Side-chain changes in a minibinder against a Thalassospira acetyltransferase

Target, an acetyltransferase from Thalassospira (possibly a single domain of it): MTIRPFQDSDAPALIAVFHRAVHELATRAYGPEQIAVWSELCPTPEQLCEIMNDGRVTFVAINENDEPVGFTDVEADGHIRFLYASPDIAGTGQVQTLYDALEAKALELGIGKLYCEASELAKSFMLKQGFSVVERRDFELRGVPIHNYAVEKRLRPRT

Starting minibinder, 84 residues: NREERRRRRLYRLMSEVAEKVMREIRRRNPDAEPVAVGFEGEDLILYYTAGGKLYEATARYRRGRIISMRIVQVRRMSYQPVIL

In silico complex, binder last:
Amino acid sequence: MTIRPFQDSDAPALIAVFHRAVHELATRAYGPEQIAVWSELCPTPEQLCEIMNDGRVTFVAINENDEPVGFTDVEADGHIRFLYASPDIAGTGQVQTLYDALEAKALELGIGKLYCEASELAKSFMLKQGFSVVERRDFELRGVPIHNYAVEKRLRPRT
Amino acid sequence: NREERRRRRLYRLMSEVAEKVMREIRRRNPDAEPVAVGFEGEDLILYYTAGGKLYEATARYRRGRIISMRIVQVRRMSYQPVIL
């Protein structure tokens, strides 16, 4: 597995990764209506290009066949907008490798804190990375009750 | 149980207040469409789209009335898609 910055040509494959992750993995913690409304928030390929080219740092995981299978990002203030992986690489340690690249770059850039809005599944992963839960958020998304977690981790460069 | 009853009451209130906030927003932007709503303390946070743009409305709600409202164009929701 190779990790590199986002390219515009990745967008269709990464949108497919997003939809597969939501429909195949999120069922462990979310019901059909919740999954449907979450899927409706998926950016178009054009919108993903706009997001990923706005000056944030981007990370795309590429498999042995040169296919994008996961992606993440970090903004200058430490916000992570996406952490999505194909079901084909879930539980294989490759998500850990993708996250480690993000954290290493954040430390290099002097970012003091990472934070994101985590699903139930992502919460478990982020806790293992040393994040803490700030709060559970209960909201309505297009009229459907759903929840996520605000999670954060302080980064302290050590010498 | 008590936690479930509390959440059901919260969601009913969210829906009620969101309708009031959306009526006010649509007076100025008839094409506004709600995306997400939640409470943060005494404030209702409502995300909506209009003209292809995303907005965050923060409404102070007390005793069945909207006391104040602030609207800001934003690039993302604090309630946006969860990360896997």
């Amino acid at each position: 597995m190779t990790i590199r910055p986002f390219q515009d040509s990745d967008a269709p494959a990464l949108i497919a990764v997003f939809h597969r992750a939501v429909h195949e993995l999120a069922t462990r913690a979310y019901g059909p209506e919740q999954i449907a409304v979450w899927s409706e928030l998926c950016p178009t390929p054009e919108q993903l290009c706009e997001i990923m080219n706005d000056g944030r740092v981007t990370f795309v995981a590429i498999n042995e066949n040169d296919e994008p299978v996961g992606f993440t990002d970090v903004e200058a203030d430490g916000h992570i907008r996406f952490l999505y992986a194909s079901p084909d690489i879930a539980g294989t340690g490759q998500v850990q490798t993708l996250y480690d690249a993000l954290e290493a770059k954040a430390l290099e850039l002097g970012i003091g804190k990472l934070y994101c809005e985590a699903s139930e599944l992502a919460k478990s992963f982020m806790l293992k990375q040393g994040f803490s839960v700030v709060e559970r958020r209960d909201f309505e998304l297009r009229g459907v009750p759903i929840h996520n977690y605000a999670v954060e981790k302080r980064l302290r460069p050590r010498t | 149980n008590r936690e479930e009853r509390r959440r059901r009451r919260l969601y009913r209130l969210m829906s009620e207040v969101a309708e009031k906030v959306m009526r006010e927003i649509r007076r100025r932007n008839p094409d506004a469409e709600p995306v997400a709503v939640g409470f943060e303390g005494e404030d209702l946070i409502l995300y909506y789209t209009a003209g292809g743009k995303l907005y965050e409305a923060t409404a102070r709600y007390r005793r069945g009335r909207i006391i104040s409202m602030r609207i800001v164009q934003v690039r993302r929701m604090s309630y946006q898609p969860v990360i896997l």

The site has two parts. One is a target strand running from Arg137 to Leu141, with Arg142 just beyond it. The binder's first strand pairs with this stretch through the backbones of Val35 and Val37, while its first helix brings Tyr11, Met14 and Ser15 alongside. The other part receives the binder's C-terminal loop: Val82, Ile83 and Leu84 lie among target residues that include Trp38, Phe82, Leu83, Tyr84, Cys116 and Leu121.

All structures and outcomes here come from computation, and none is a measurement. Each step is made on the running best and compared with it.

1. A36K in the first strand and I83Y in the C-terminal loop together make the modelled interaction much weaker. Beforehand, binder Ala36 rests on target Leu141, and binder Ile83 sits among target Ile80, Phe82, Leu83, Cys116 and Ala122. The variant cannot be placed reliably on the target, so its contacts are unknown. Tyrosine may be too large for that nonpolar pocket, but its effect cannot be separated from the lysine's. The starting design remains the running best.

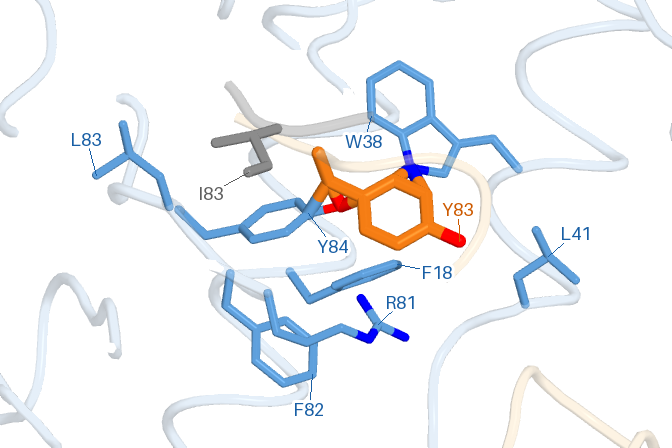
I83Y near target Trp38, Phe82, Leu83 and Tyr84, with the old side chain in gray, the new one in orange and target residues in blue. Each close-up shows one of several predicted models, with close polar atoms joined by dashes; some don't hold up in repeat predictions, and the text doesn't count them.

2. With M14H in the first helix and Y79F in the loop, the design ranks far worse. Binder residue 14 shifts from target Phe139 to Glu140. Binder Tyr79 lies against target Arg137 and Phe139, whereas phenylalanine loses Arg137 and adds a backbone hydrogen bond to target Asn148. Binder Val82 also loses its contacts with target Trp38 and Tyr84. Either change could be responsible, and both are dropped.

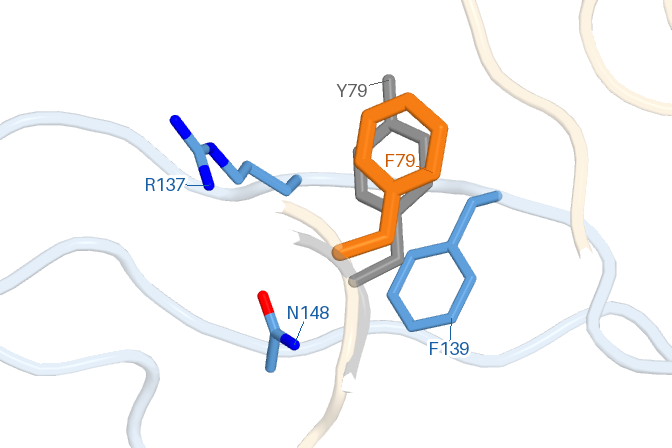
Y79F beside target Arg137, Phe139 and Asn148.

3. V82P, in the loop, improves predicted binding. Like valine, the proline touches target Trp38 and Ser119 and makes a backbone hydrogen bond to target Tyr84. It trades contact with target Asn148 for Ala118 and adds a backbone hydrogen bond to Trp38. Nearby, the backbones of binder Ser78 and Gln80 now bond to target Asn148, and binder Arg76 gains a salt bridge to target Asp77. Proline restricts backbone rotation, so it plausibly holds the loop in a shape that suits the site. This design becomes the running best.

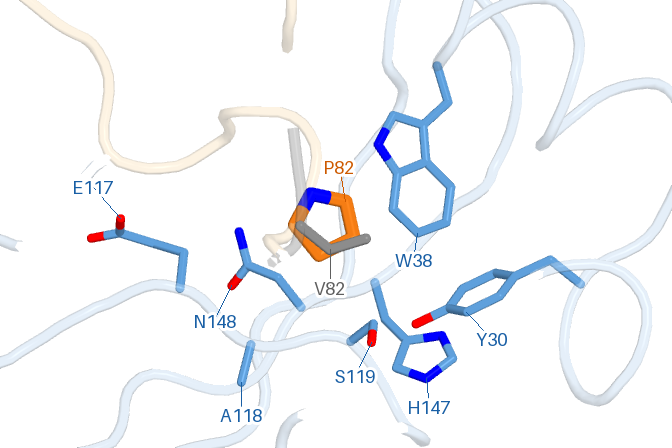
V82P among target Trp38, Ala118, Ser119 and Asn148.

4. V35I, in the first strand, leaves predicted binding essentially unchanged. Both residues pair with target Arg142 backbone to backbone, which probably explains why an extra methyl group matters little. Binder Val37 loses its side-on contact with target Glu140 at no evident cost. The running best keeps Val35.

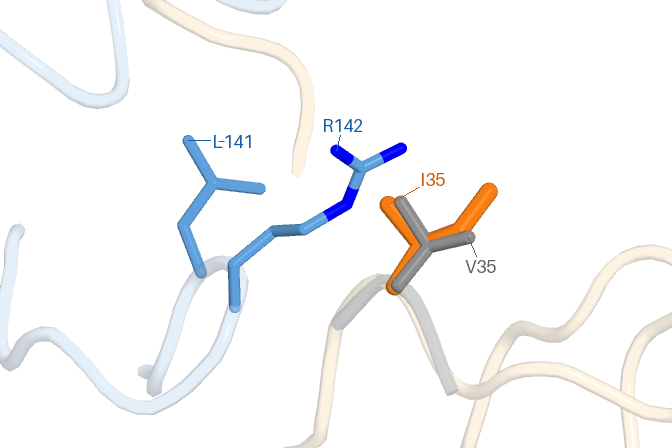
V35I next to target Leu141 and Arg142.

5. Combining V35S with Y79F gives a much poorer predicted binder. Binder Ser35 retains the backbone pairing with target Arg142. Binder Phe79 stays on target Phe139 but again loses Arg137, and the hydrogen bond from binder Ser15 to target Glu140 disappears. The recurrence of Y79F casts suspicion on the missing hydroxyl, although serine also favors a strand less than valine does. Neither change is kept.

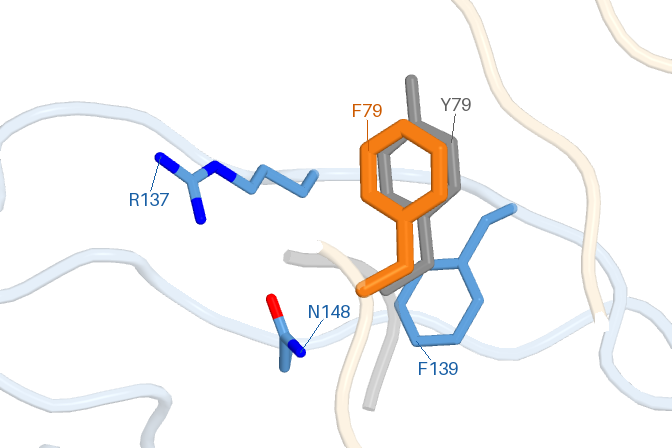
Y79F with target Arg137, Phe139 and Asn148 around it.

6. G38S, in the first strand, is predicted to be very damaging. Binder Gly38 only grazes target Asp138 and Phe139. Serine presses against Phe139, while binder Met14 loses its contact with that ring. A side chain here may disturb the close approach of the two strands, and new contacts between binder Gln80 and target Arg81 do not make up the loss. Glycine stays.

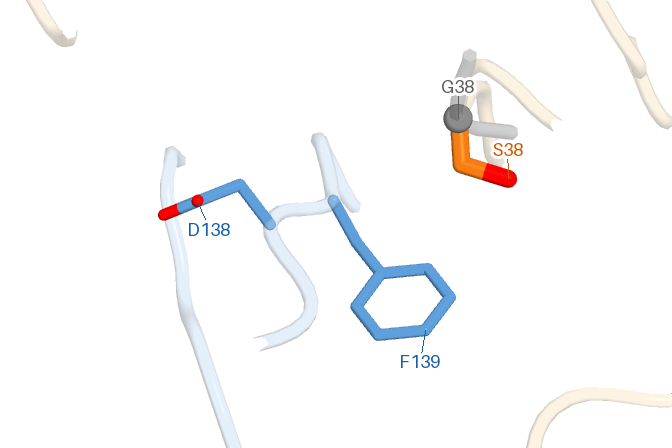
G38S facing target Asp138 and Phe139.

7. The loop change R76K is predicted to be tolerated. Lysine preserves arginine's salt bridges to target Glu75 and Asp77 and its hydrogen bond to target Tyr115, giving up only the contact with target His79. Either long, positive side chain appears to suit this acidic patch. With no gain, the running best retains Arg76.

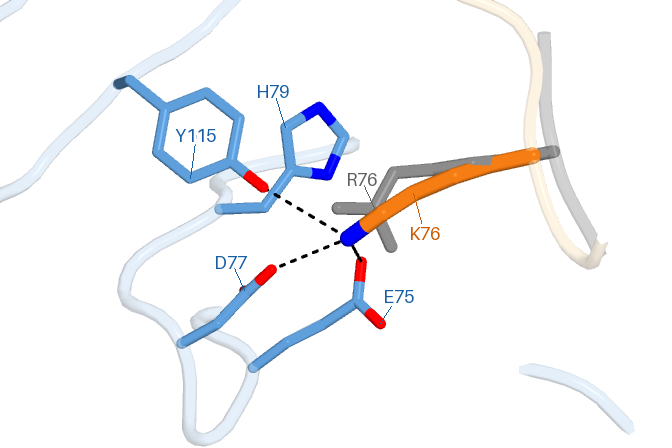
R76K near target Glu75, Asp77, His79 and Tyr115.

8. With Y79N alone, the modelled interaction gets much weaker. Asparagine still reaches target Phe139 but no longer lies against Arg137, and binder Arg75 loses its salt bridge to target Glu75. This step isolates binder position 79, and suggests that a small polar group cannot replace the reach and flat surface of tyrosine. The change is discarded.

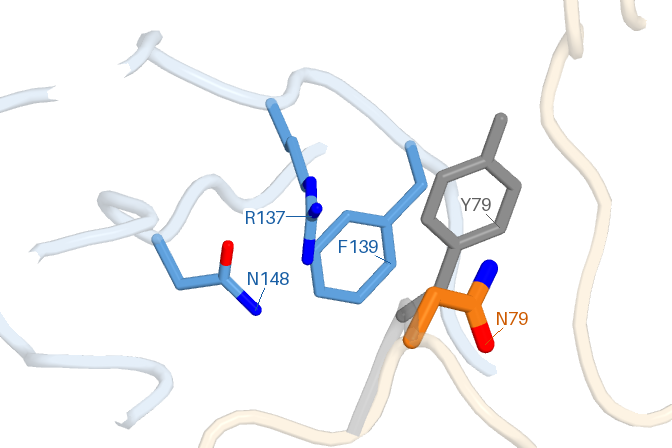
Y79N beside target Arg137, Phe139 and Asn148.

9. I83M and L84H, at the binder's C-terminus, reduce predicted binding. Binder Met83 keeps the backbone hydrogen bonds to target Glu117 and Ser119 but loses isoleucine's contacts with target Ala118 and Ala122. Binder His84 occupies much the same place as leucine, minus the contact with target Ala26. A flexible chain at 83 or a polar ring in the largely nonpolar surroundings of 84 could each account for the result. Neither is carried forward.

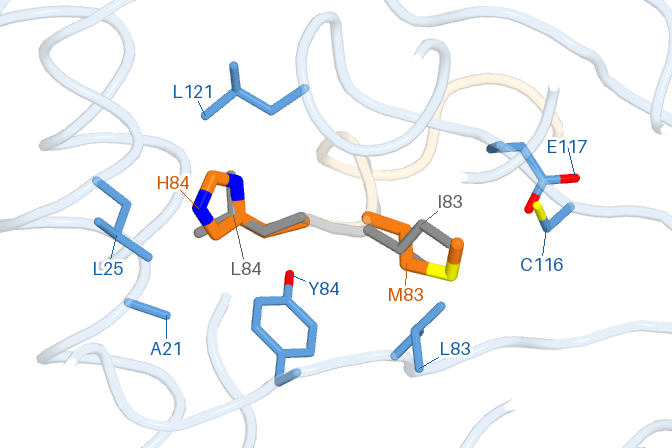
I83M and L84H among target Ala21, Leu25, Leu83, Tyr84, Cys116 and Leu121.

10. The loop pair S78D and Q80H ranks worse. Binder Ser78 rests on target Arg137, whereas aspartate makes only glancing contact there. Binder His80 keeps glutamine's hydrogen bond to target Glu117 but not its close packing. Both positions lose their backbone hydrogen bonds to target Asn148, which may loosen the loop, and the added negative charge near Glu117 may also be unfavorable. The running best stands.

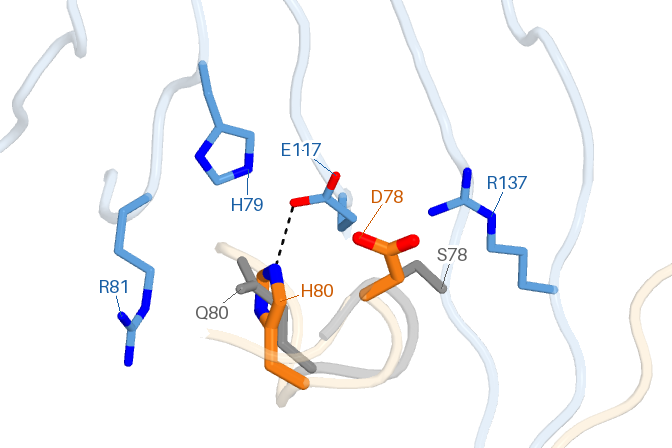
S78D and Q80H near target His79, Arg81, Glu117 and Arg137.

11. After I83V and L84M, predicted binding is about the same. The smaller binder Val83 loses target Cys116 and Ala122 but retains Phe82, Leu83, Ala118 and the backbone pairing. Binder Met84 keeps most of leucine's neighbors, loses target Leu121, and adds backbone hydrogen bonds to target Leu83 and Ala122. These pockets seem to allow some variation among nonpolar side chains of moderate size. The running best keeps its isoleucine and leucine.

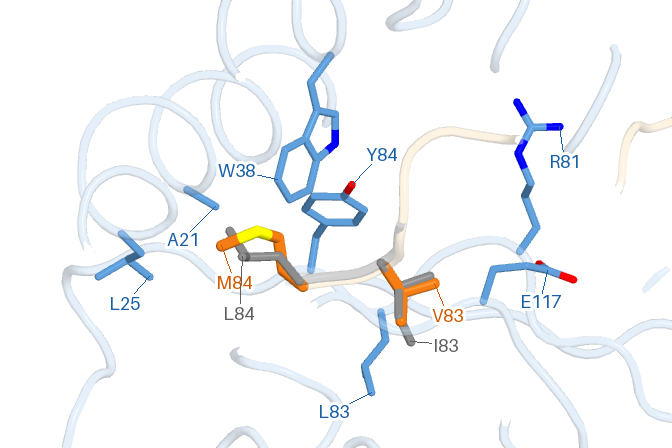
I83V and L84M among target Ala21, Leu25, Trp38, Leu83, Tyr84 and Glu117.

12. S15N, in the first helix, ranks level with the running best. Asparagine hydrogen-bonds to target Glu140 just as serine does. Binder Tyr11, Met14 and Val37 lose packing against target Asp138, Phe139 and Glu140 respectively, which suggests that those contacts contribute little. The change is not adopted.

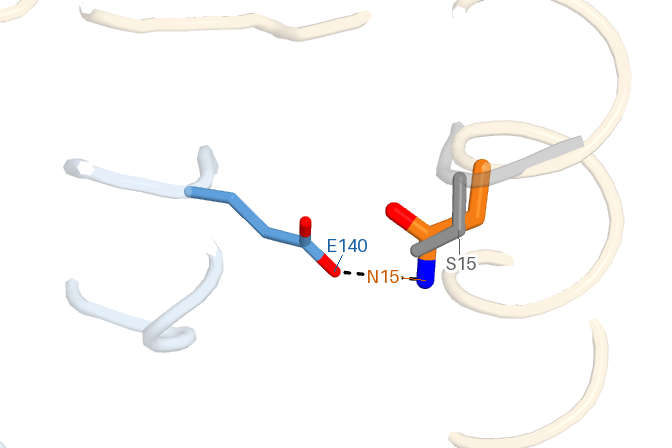
S15N next to target Glu140.

13. Together, the helix changes Y11N and S15K are predicted to be tolerated. Binder Tyr11 spreads over target Asp138, Phe139, Glu140 and Pro145, while asparagine hardly reaches Glu140. Binder Lys15 replaces serine's hydrogen bond to that glutamate with a salt bridge. Either the ring is dispensable or the new charge pair offsets its loss. The running best is unchanged.

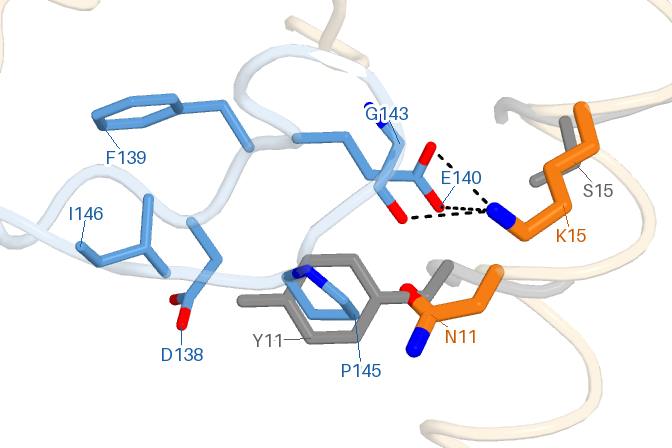
Y11N and S15K beside target Asp138, Phe139, Glu140 and Pro145.

14. R76Q with I83S yields a poorer predicted binder. Neutral binder Gln76 gives up the salt bridges to target Glu75 and Asp77 and turns to target Arg81. Binder Ser83 hydrogen-bonds to the backbone of target Leu83, but loses most of isoleucine's nonpolar contacts and the backbone-to-backbone pairing with target Glu117 and Ser119. Lost charge pairing and an underfilled pocket are both plausible causes. Both changes are dropped.

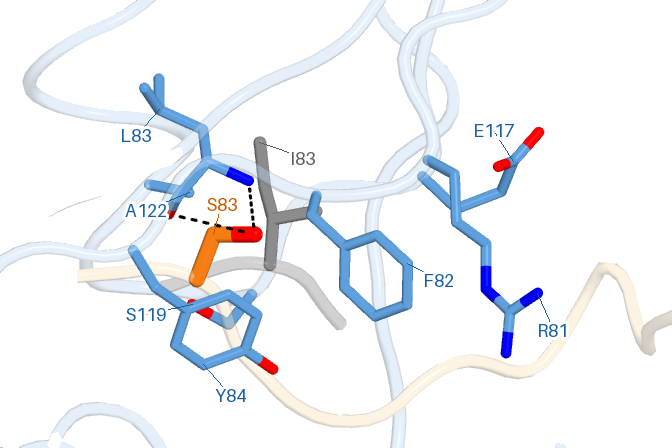
I83S among target Phe82, Leu83, Glu117, Ser119 and Ala122.

15. Under Y11L and Y79F, the modelled interaction gets weaker. Of tyrosine's partners, binder Leu11 retains only target Pro145. Binder Phe79 once more lacks the contact with target Arg137, and binder Ser78 loses its backbone hydrogen bond to target Asn148. Since step 13 removes Tyr11 without a net penalty, position 79 is the likelier cause, though this pair cannot prove it. Neither change is kept.

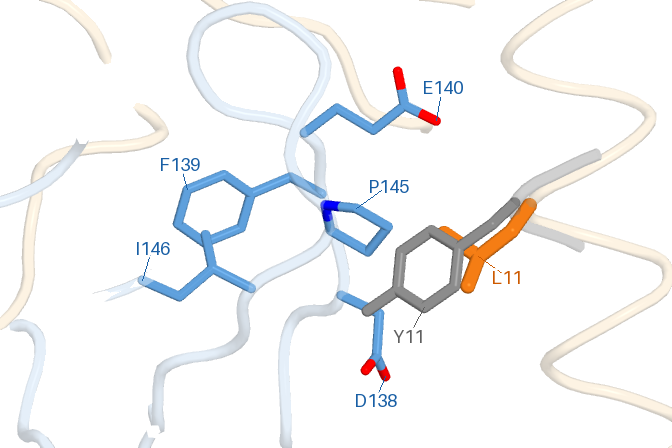
Y11L near target Asp138, Phe139, Glu140 and Pro145.

16. Y11K in the helix and S78K in the loop are together predicted to be advantageous. Binder Lys11 exchanges tyrosine's broad contact for a salt bridge to target Glu140. Binder Met14 moves from target Phe139 to that glutamate, and binder Ser15 loses its hydrogen bond to it. Binder Lys78 keeps serine's contacts with target Arg137 and Asn148 and adds a backbone hydrogen bond to Arg137. The gain may come from the charge pair, a better-seated loop or both. The two lysines join Pro82 in the running best.

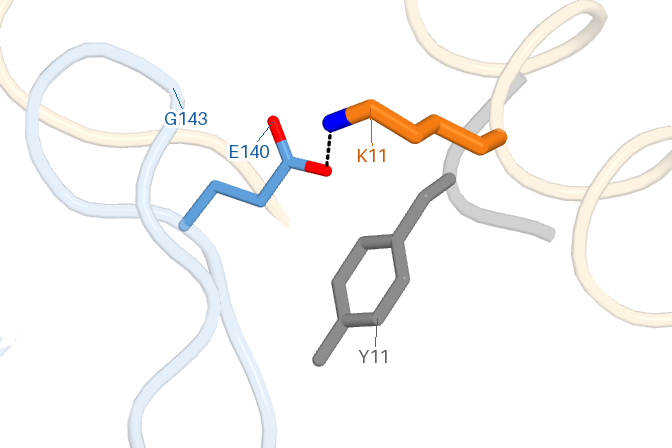
Y11K near target Glu140 and Gly143, with the old binder laid onto the new pose.

17. Q80Y and L84F, both in the loop, reduce predicted binding. Binder residue 80 leaves target Glu117 for Arg81 while keeping its backbone bond to target Asn148. Binder Phe84 touches target Leu25 and Tyr84 and gains backbone hydrogen bonds, but loses leucine's contacts with target Ala21, Ala26, Trp38 and Leu121. Binder Ile83 also comes away from target Ala118 and Ala122. One or both rings may shift the loop out of its fit, and the pair is discarded.

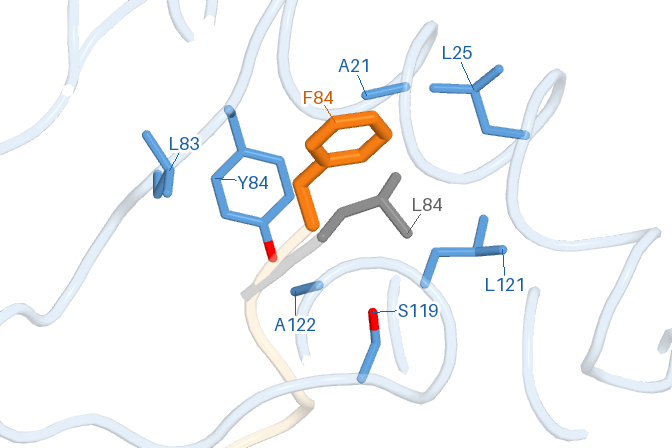
L84F among target Ala21, Leu25, Tyr84, Leu121 and Ala122.

18. G38W, in the first strand, ranks far worse. Like serine in step 6, the tryptophan lies against target Phe139, which glycine scarcely meets. In the loop, binder Arg75 and Arg76 lose their salt bridges to target Glu75. A small and a large side chain both carry a heavy penalty, which suggests that this position needs glycine's lack of bulk or its backbone freedom. The change is dropped.

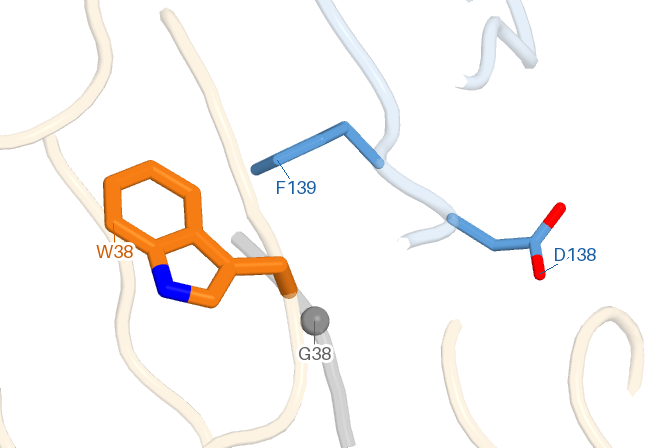
G38W facing target Asp138 and Phe139.

The best design overall comes from step 16 and carries Y11K, S78K and V82P. It ranks better than the start, and its interface is predicted with confidence.

Final sequence: NREERRRRRLKRLMSEVAEKVMREIRRRNPDAEPVAVGFEGEDLILYYTAGGKLYEATARYRRGRIISMRIVQVRRMKYQPPIL

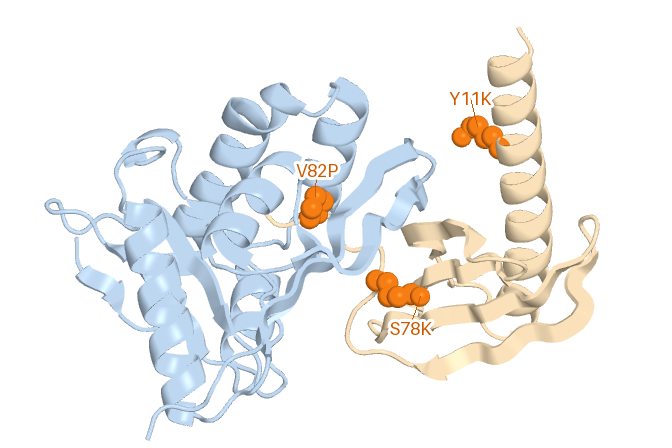
The whole final complex, with the target in pale blue, the binder in pale orange and the side chains changed by Y11K, S78K and V82P as orange spheres.

The predictions favor a binder whose C-terminal loop fits closely into the target. Proline at binder position 82, against target Trp38, is the only change that helps when made alone. Binder positions 83 and 84 favor moderately sized nonpolar side chains, with isoleucine and leucine about equal to valine and methionine, and with the backbone of 83 paired to target Glu117 and Ser119. Variants with aromatic or polar residues there rank worse, though each carries a second change. Binder position 79 favors tyrosine against target Phe139: asparagine is very damaging, and phenylalanine, never tried alone, appears only in poorer predicted binders. Arginine or lysine at binder position 76 suits target Glu75 and Asp77. Lysine at 78 and glutamine at 80 keep the binder's backbone bonded to target Asn148, which the aspartate and histidine pair does not.

Along the target strand, the predictions favor backbone pairing through binder positions 35 and 37, with valine or isoleucine at 35, and they favor leaving position 38 as glycine. The helix is more permissive at positions 11 and 15, where the best design offers target Glu140 a lysine from position 11, a gain shared with S78K. The clearest changes to avoid are adding a side chain at binder Gly38 and shrinking binder Tyr79.